# Binder Mutations at the Active-Site Face of a Bacterial Thioredoxin

## The tryptophan, the helix and the neighboring loops

The most distinctive residue of this site is a tryptophan, just before the Cys-Ala-Pro-Cys motif that thioredoxins use in redox chemistry. The target is a thioredoxin from Candidatus Pelagibacterales, and the binder is an antibody Fv.

Target sequence: MLIDFTDSDFETKVKNEEVSILQFSAAWCAPCKVLKPIMEKLSDEFKDKANFYYADIDEKAINSASAAAVRGVPTVVVYKKGLEVARKVGGLPEQQMRDFLKENL

Starting binder: VH: QVQLVQSGAEVKKPGASVKVSCRASGYTFIYHLHSWVRQAPGQGLEWMGWISAGFDITDYSQKLQGRVTMTTDTSTNTVYMELRTLQSDDTAVYYCAREEPLISGKIITFSIDVWGQGTTVTVSS VL: DVVMTQSPLSLPVTLGQPASISCRSSQSRLGSLLRSGLNWFQQGPGQSPRRLIYKASNRSSGVPDRFSGSGSGTDFTLKISRVEAEDVGVYYCMQSLQDPQTFGGGTKVEIK

Predicted structure:
């Protein structure tokens, strides 16, 4: 399950979690729409390893997108205790996204 | 109201380091990228890099990679730029700047919307 | 790196007359995206720069409407419809679409 992300969640949740996965996206973005069901599936597969968030840059996550220096959507970022350890810009097929997550969990 | 106030002028010898501070006020510090831009005497503007206090990430110009370090102190809303191994051609006015995000379709660009007053650094033998 | 080339380097203007400054990108591959990160700054004598234009044509708050920006692709223009004494200074274009962010060489506007 992807958790809806708001800017306040970084300080109150992500900084305190062992592993957090943020998908920066927008509802109108075609590659974001393709990625979202993939990340929903992977969120269930890795539910014991990380918390998965959906961060809409046009809604409640614009300040976080700014502060994360996100330059395009979709962008998936892996955080450990609030520290970025990896990011992927653009959409990936499911297996490549799975491999990316496994490498950074 | 939105303001960036920089530390005072510095005179340094070649090989030394300088650390310039930039105190922000009037906005939420951790939501913005902050960049540094320098201007040698009689010359144009040169981008040095940016830092995010909120997410603790940086990007530096390749020319300065290895010599520049940017840090922040969120308790005082202050950005620091340290430039090491100074040479005479590092003589410049150093500006800190705030960037705002600009959304255009699926891309986000960043644009400097606020500048500090500048800090003159003179490197002389 | 994206090189931004400004012309002219020096622009003497009579008060009340128009001024026009050109900015060209070295990279056509950025295509239509460049205008999303195309900025113009003004730096008065002894002053910090200030932003005039963002996204090629949008005026920043507090910028008089005599300033306008236009262009697309690799070619961009800043126009001042009627130059005033306070417009003296150096004008810079800048691309912030990708790092390293890069400035044009500047155009010095002065009253003759």

Binder residues carry the prefix H: (heavy chain) or L: (light chain); residues without a prefix belong to the target. Numbering is sequential along each chain. Every structure and every outcome below is computed, not measured, with each design judged on its predicted interface.

The tryptophan is Trp28. Beside it lie a helical surface (Asp7, Phe10, Glu11, and Asn63 to Ala68) and loops containing Ile57, Asp58 and Ala69 to Val73. In the starting model, CDR-H1 and CDR-H2 cover the helices, CDR-H3 reaches Trp28 and the loops, and L:Asp99 forms a salt bridge with Arg71.

## CDR-H1 and CDR-H2 over the helices

Trial 1 makes the mutation H:I30W in CDR-H1. H:Ile30 only grazes Glu11 and Ala67. The change is computed to be unfavorable, and the best design so far stays as it was. H:Trp30 does pack against Glu11 and Ala67, but H:Leu33 loses Ala67 and H:Phe55 loses Ser64. The large ring probably disturbs its neighbors more than its own contacts repay.

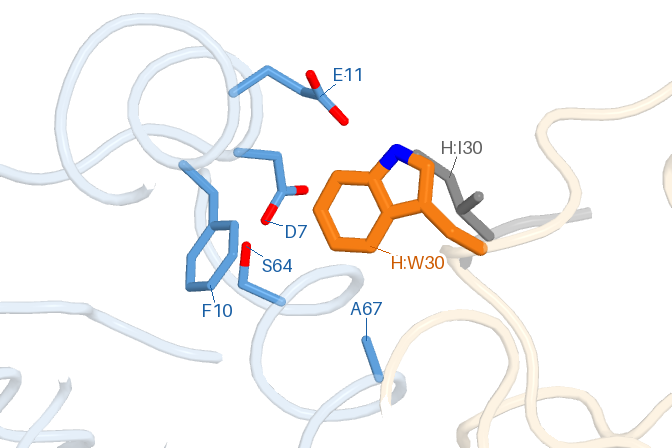
Close-up of H:I30W with target residues Glu11 and Ala67; the old side chain is gray, the new one orange and the target's residues blue. In every panel, a dashed line is a polar contact in that particular model; the description keeps to bonds found in a majority of the models.

Trial 2 combines H:G54Y in CDR-H2 with H:K106F in CDR-H3. H:Gly54 lies near Phe10 and Lys15, while H:Lys106 packs on Trp28 and shares a backbone-to-backbone hydrogen bond with Val73. Predicted affinity falls, and neither mutation is kept. H:Tyr54 packs on Phe10, Glu11 and Lys15; H:Phe106 keeps the Val73 bond but loses Trp28. That lost packing may contribute, though the pair cannot be separated.

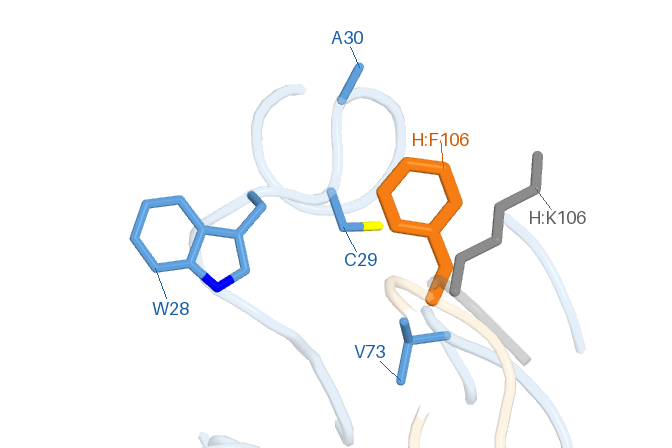
Close-up of H:K106F with target residues Trp28 and Val73.

Trial 3 makes the mutation H:F55S in CDR-H2. H:Phe55 packs broadly on Phe10, Ser64, Ala67, Ala68 and Tyr79. The variant ranks better and becomes the best design so far, so H:Ser55 is carried forward. Its side chain hydrogen-bonds to the backbone of Ala67, while H:Leu33 loses Ala67 and H:Ile57 loses Ala68. A small polar residue seems to suit this spot better than a bulky ring, even with less packing.

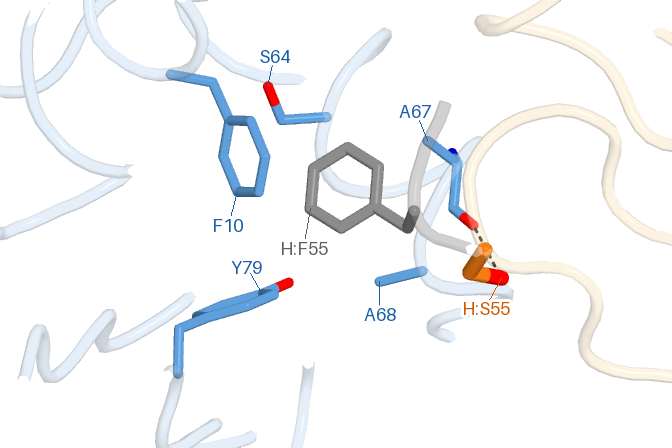
Close-up of H:F55S with target residues Phe10, Ser64, Ala67, Ala68 and Tyr79.

Trial 4 makes the mutation H:G54F, beside the new serine. H:Gly54 lies close to Ala67 without firm contact. The modelled interaction gets much weaker, and glycine stays. The model does not settle on a reliable placement for H:Phe54, so its contacts cannot be read. A likely reason is that a bulky, nonpolar ring is poorly accommodated here.

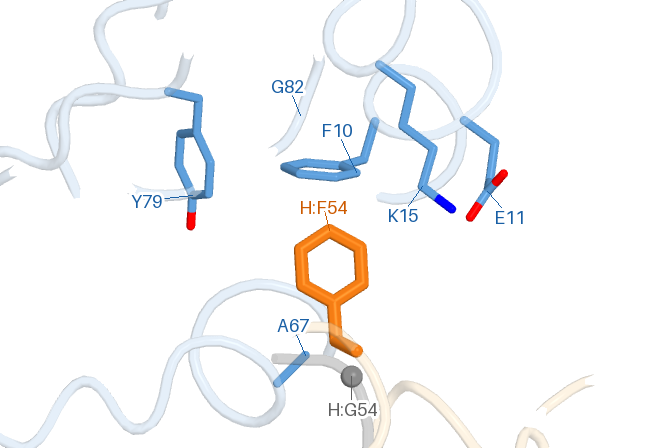
Close-up of H:G54F with target residues Phe10, Glu11 and Ala67.

## CDR-H3, the target loops and the light-chain edge

Trial 5 makes the mutation H:I107L in CDR-H3. H:Ile107 sits at the margin of Arg71 and Gly72. Predicted affinity is essentially unchanged, and isoleucine is retained. H:Leu107 holds the same marginal position, as might be expected from two nonpolar side chains of equal size.

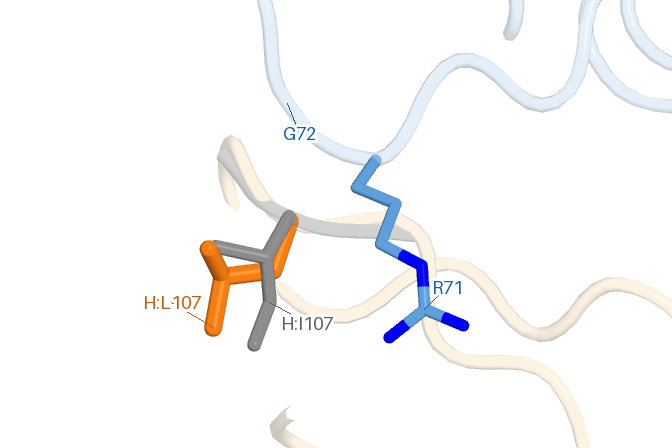
Close-up of H:I107L with target residues Arg71 and Gly72.

Trial 6 pairs H:Y31R in CDR-H1 with L:L97F in CDR-L3. H:Tyr31 packs on Asn63, and its backbone hydrogen-bonds to Ser66; the backbone of L:Leu97 hydrogen-bonds to Arg71. The pair ranks far worse and is dropped. Neither new residue has a trustworthy position. Loss of the tyrosine ring over Asn63 may matter, but the trial cannot assign the damage to one chain.

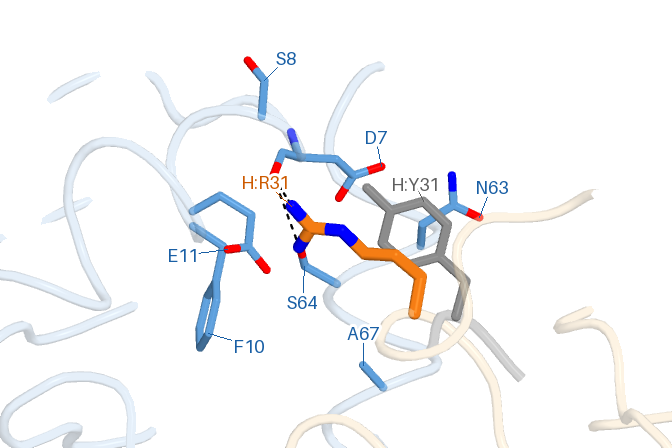
Close-up of H:Y31R with target residues Asp7, Asn63 and Ser64.

Trial 7 joins four mutations: H:G54Y, H:K106F, L:L30V and L:Q98H. H:Gly54 lies near Ala67; H:Lys106 packs on Trp28 and bonds backbone to backbone with Val73; L:Leu30 has no steady target contact; L:Gln98 lies at the edge of Arg71. Predicted affinity decreases sharply, and all four are set aside. H:Tyr54 now packs on Phe10, Ser64, Ala67 and Ala68 and hydrogen-bonds to Ser64. H:Phe106 packs on Trp28 and Cys29 and keeps its Val73 bond. Neither new light-chain residue makes a steady contact, although the backbone of L:Ser96 gains a hydrogen bond to Arg71. H:Ser55 loses its bond to Ala67 and H:Pro101 its packing on Ile62, but these losses do not clearly explain so large a drop.

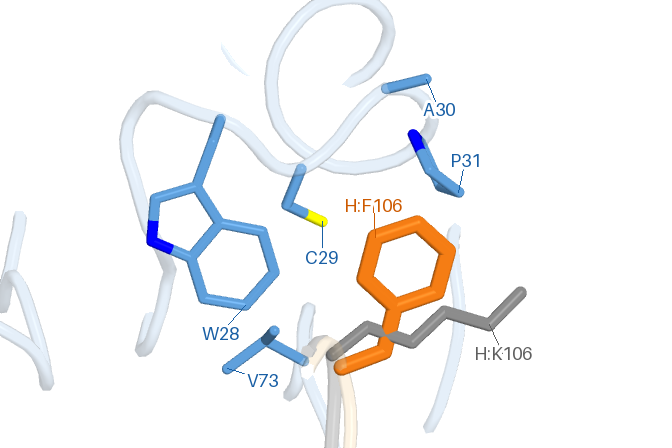
Close-up of H:K106F with target residues Trp28, Cys29 and Val73.

Trial 8 combines H:I103T and H:I108L, both in CDR-H3. H:Ile103 packs on Ile57 and Ile62. H:Ile108 packs on Ile57, Val70 and Arg71 and forms a backbone-to-backbone hydrogen bond with Arg71. The combination is computed to be unfavorable, and both isoleucines remain. H:Thr103 hydrogen-bonds to Asp58, but H:Leu108 gives up Val70, Arg71 and the backbone bond, packing instead on Ile57 and Ile62. H:Lys106 also loses its bond to Val73. The new polar contact probably does not repay the lost hold on the loop.

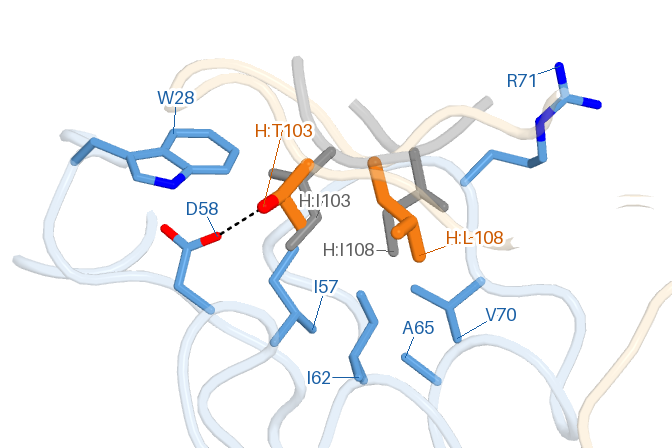
Close-up of H:I108L and H:I103T with target residues Ile57, Asp58, Ile62, Val70 and Arg71.

Trial 9 makes the mutation H:Q108 from isoleucine, H:I108Q, at a residue that packs on Ile57, Val70 and Arg71 and bonds to Arg71 through its backbone. Predicted affinity falls steeply, and H:Ile108 stays. No dependable pose emerges for the glutamine. Its polar side chain is likely a poor match for the nonpolar surface of Ile57 and Val70.

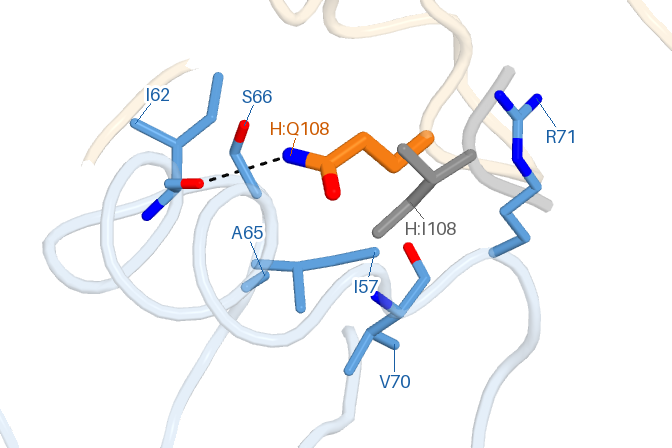
Close-up of H:I108Q with target residues Ile57, Val70 and Arg71.

## Glu11 and Trp28, at the two ends of the heavy-chain contact

Trial 10 pairs H:G54R with H:K106G. H:Gly54 lies near Ala67, and H:Lys106 packs on Trp28 and bonds backbone to backbone with Val73. Together they are computed to be favorable, and both are carried forward in a new best design so far. H:Arg54 packs on Phe10 and Ala67, forms a salt bridge with Glu11 and hydrogen-bonds to Ser64. H:Gly106 keeps only loose proximity to Trp28 and the loop, and the backbone of L:Ser96 gains a bond to Arg71. The opposite charges of H:Arg54 and Glu11 offer a plausible reason, although the two mutations are not tested apart.

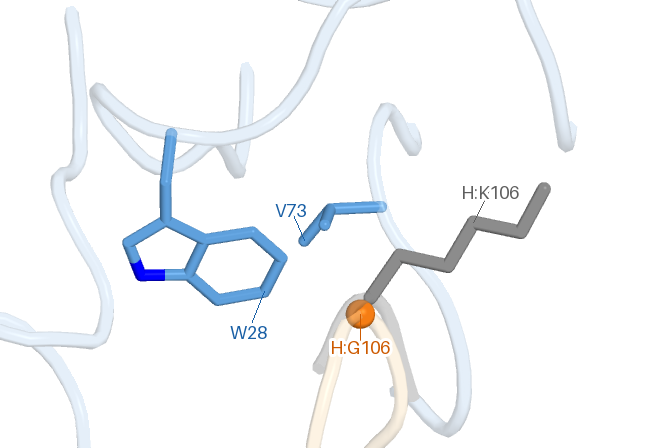
Close-up of H:K106G with target residues Trp28 and Val73.

Trial 11 brings together H:Y31E, H:R54Y, H:G106D and H:I108F. H:Tyr31 packs on Asn63, with a backbone bond to Ser66; H:Arg54 engages Phe10, Glu11, Ser64 and Ala67; H:Gly106 lies near Trp28 and the loop; H:Ile108 packs on Ile57, Ile62, Val70 and Arg71, with a backbone bond to Arg71. The set ranks far worse, and none of it is kept. All four new residues lack a reliable placement. Removing the positive charge opposite Glu11 may contribute, but no single mutation can be blamed.

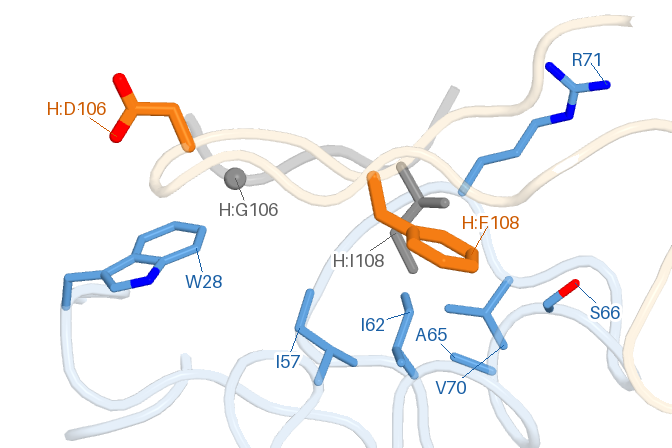
Close-up of H:I108F and H:G106D, laid onto the earlier design's pose, with target residues Trp28, Ile57, Ile62, Val70 and Arg71.

Trial 12 combines H:R54W with L:L97V. H:Arg54 has the contacts just described, and the backbone of L:Leu97 hydrogen-bonds to Arg71. The modelled interaction becomes much weaker, and both original residues stay. H:Trp54 packs on Phe5, Phe10, Ser64, Ala67, Ala68 and Tyr79 and hydrogen-bonds to Tyr79, while L:Val97 merely approaches Arg71. More packing evidently does not suffice; the lost charge pairing with Glu11 is one possible cause.

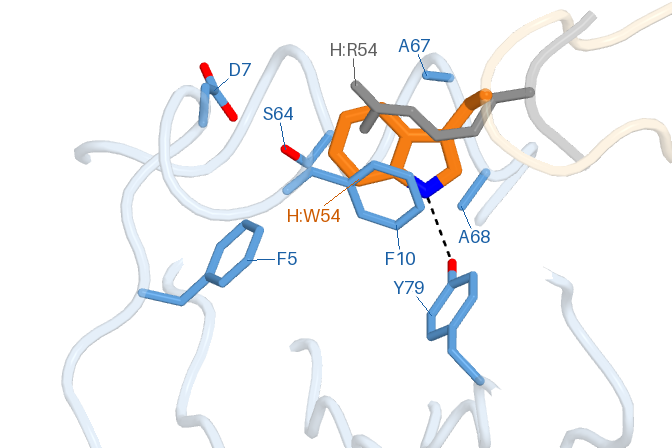
Close-up of H:R54W with target residues Phe10, Ser64, Ala67, Ala68 and Tyr79.

Trial 13 joins H:L33Y, H:P101N, H:G105L and H:G106V. H:Leu33 packs on Ala69, H:Pro101 on Ile62 and Ser66; H:Gly105 lies near Trp28, and H:Gly106 near Trp28 and Arg71 to Val73. Predicted affinity drops by a large margin, and the best design so far is unchanged. The model places none of the new side chains with confidence. Added bulk at the two glycines is one possible problem among four changes.

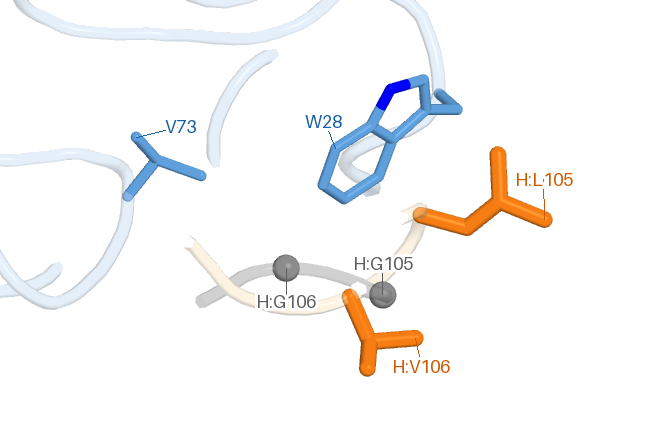
Close-up of H:G106V and H:G105L, laid onto the earlier design's pose, with target residues Trp28 and Val73.

## The center of CDR-H3 and its surroundings

Trial 14 combines H:I30V, H:P101L, H:F110Y and L:L33E. H:Ile30 lies near Glu11 and Ala67; H:Pro101 packs on Ile62 and Ser66; H:Phe110 packs on Ser66, Ala69 and Arg71; L:Leu33 has no steady target contact. Predicted affinity rises, and all four are carried forward in the new best design so far. H:Leu101 adds Ala65 to its contacts. H:Tyr110 adds Val70, both by packing and by a side-chain hydrogen bond to its backbone. H:Ile103 moves from Ile62 to Trp28, and H:Ile108 gains Gly72 and Val73, while backbone bonds from H:Ile108 and L:Ser96 to Arg71 disappear. H:Val30 and L:Glu33 make no firm contact. The tyrosine's added polar group probably helps, but credit belongs to the set.

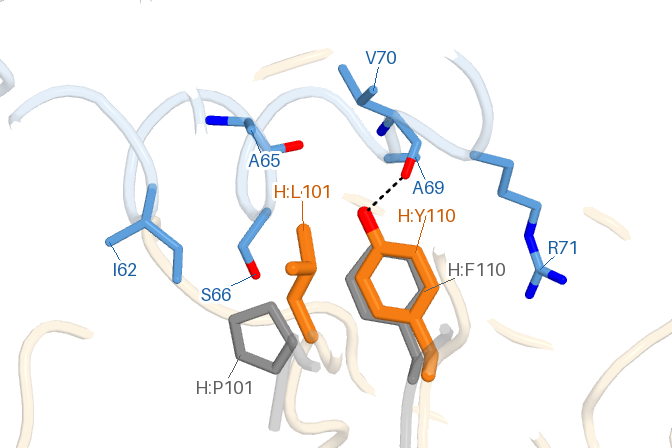
Close-up of H:F110Y and H:P101L with target residues Ile62, Ala65, Ser66, Ala69, Val70 and Arg71.

Trial 15 brings together H:Y31L, H:I57L, H:L101E and H:G106S. H:Tyr31 packs on Asn63, with a backbone bond to Ser66; H:Ile57 skirts Arg87; H:Leu101 packs on Ile62, Ala65 and Ser66; H:Gly106 lies near Trp28. The combination is computed to be strongly unfavorable and is not adopted. None of the replacements has a reliable pose. A charged glutamate facing Ile62 and Ala65 is a plausible weakness, though not an isolated one.

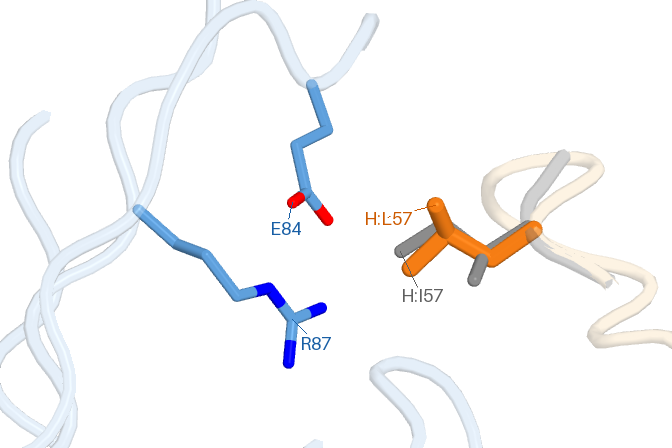
Close-up of H:I57L, laid onto the earlier design's pose, with target residues Glu84 and Arg87.

Trial 16 makes the mutation L:L97N. L:Leu97 now lies only at the fringe of Arg71. The variant ranks about level, and leucine is retained. L:Asn97 has no steady target contact, which fits a position contributing little in this model.

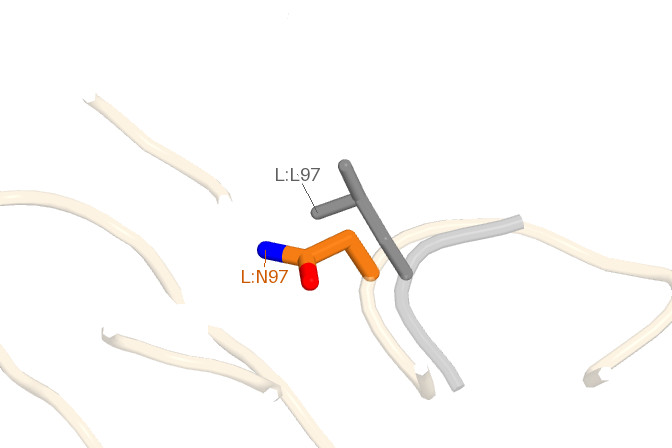
Close-up of L:L97N, with no target residue close enough to be drawn.

## The final interface

The best design overall is the one from trial 14. It ranks far better than the start and carries H:I30V, H:G54R, H:F55S, H:P101L, H:K106G, H:F110Y and L:L33E. In its final model, H:Arg54 packs on Phe10 and Ala67 and hydrogen-bonds to Ser64, but the salt bridge with Glu11 is no longer listed among its contacts. H:Ser55 now hydrogen-bonds to Glu84.

Final binder: VH: QVQLVQSGAEVKKPGASVKVSCRASGYTFVYHLHSWVRQAPGQGLEWMGWISARSDITDYSQKLQGRVTMTTDTSTNTVYMELRTLQSDDTAVYYCAREELLISGGIITYSIDVWGQGTTVTVSS VL: DVVMTQSPLSLPVTLGQPASISCRSSQSRLGSELRSGLNWFQQGPGQSPRRLIYKASNRSSGVPDRFSGSGSGTDFTLKISRVEAEDVGVYYCMQSLQDPQTFGGGTKVEIK

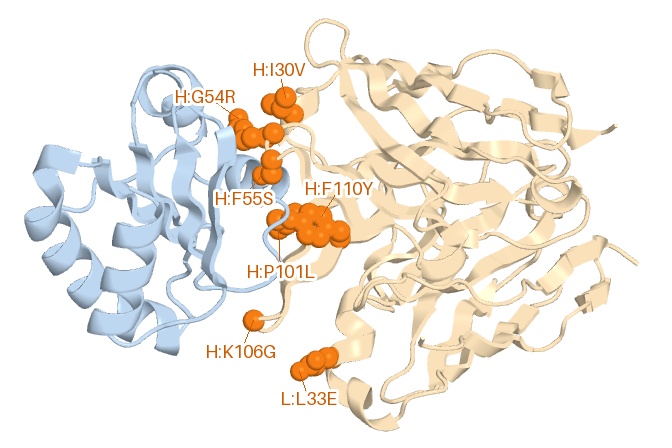
The whole final complex, with the target pale blue, the binder pale orange and the side chains that differ from the start shown as orange spheres.

## What this target wants from a binder

The predictions favor a nonpolar CDR-H3 core against Ile57, Ile62 and the Val70 loop. Isoleucine at H:108 is the best supported part: glutamine alone is strongly unfavorable, and leucine or phenylalanine appears only in losing combinations. Leucine at H:101 and tyrosine at H:110 belong to a favorable set, so their separate worth is unproven.

Over the helices, the predictions favor a small polar serine at H:55, a result isolated by its own trial. At H:54 they favor arginine, near Phe10, Glu11 and Ser64, though it arrives together with H:K106G. Aromatic residues at H:54 are best avoided: phenylalanine fails alone, and tyrosine and tryptophan fail in company. Tyrosine at H:31 is worth keeping, since every set that replaces it ranks far worse, always with other changes present.

Near Trp28, glycine at H:106 is part of the best design, but its own effect remains open. L:Asp99 keeps its salt bridge with Arg71 and is never varied; an acidic residue there makes sense by charge. H:107 and L:97 each tolerate a conservative or polar swap, respectively, with little predicted effect. Across the site, more contact is not reliably better: the predictions favor side chains matched in size and polarity to the surface they meet.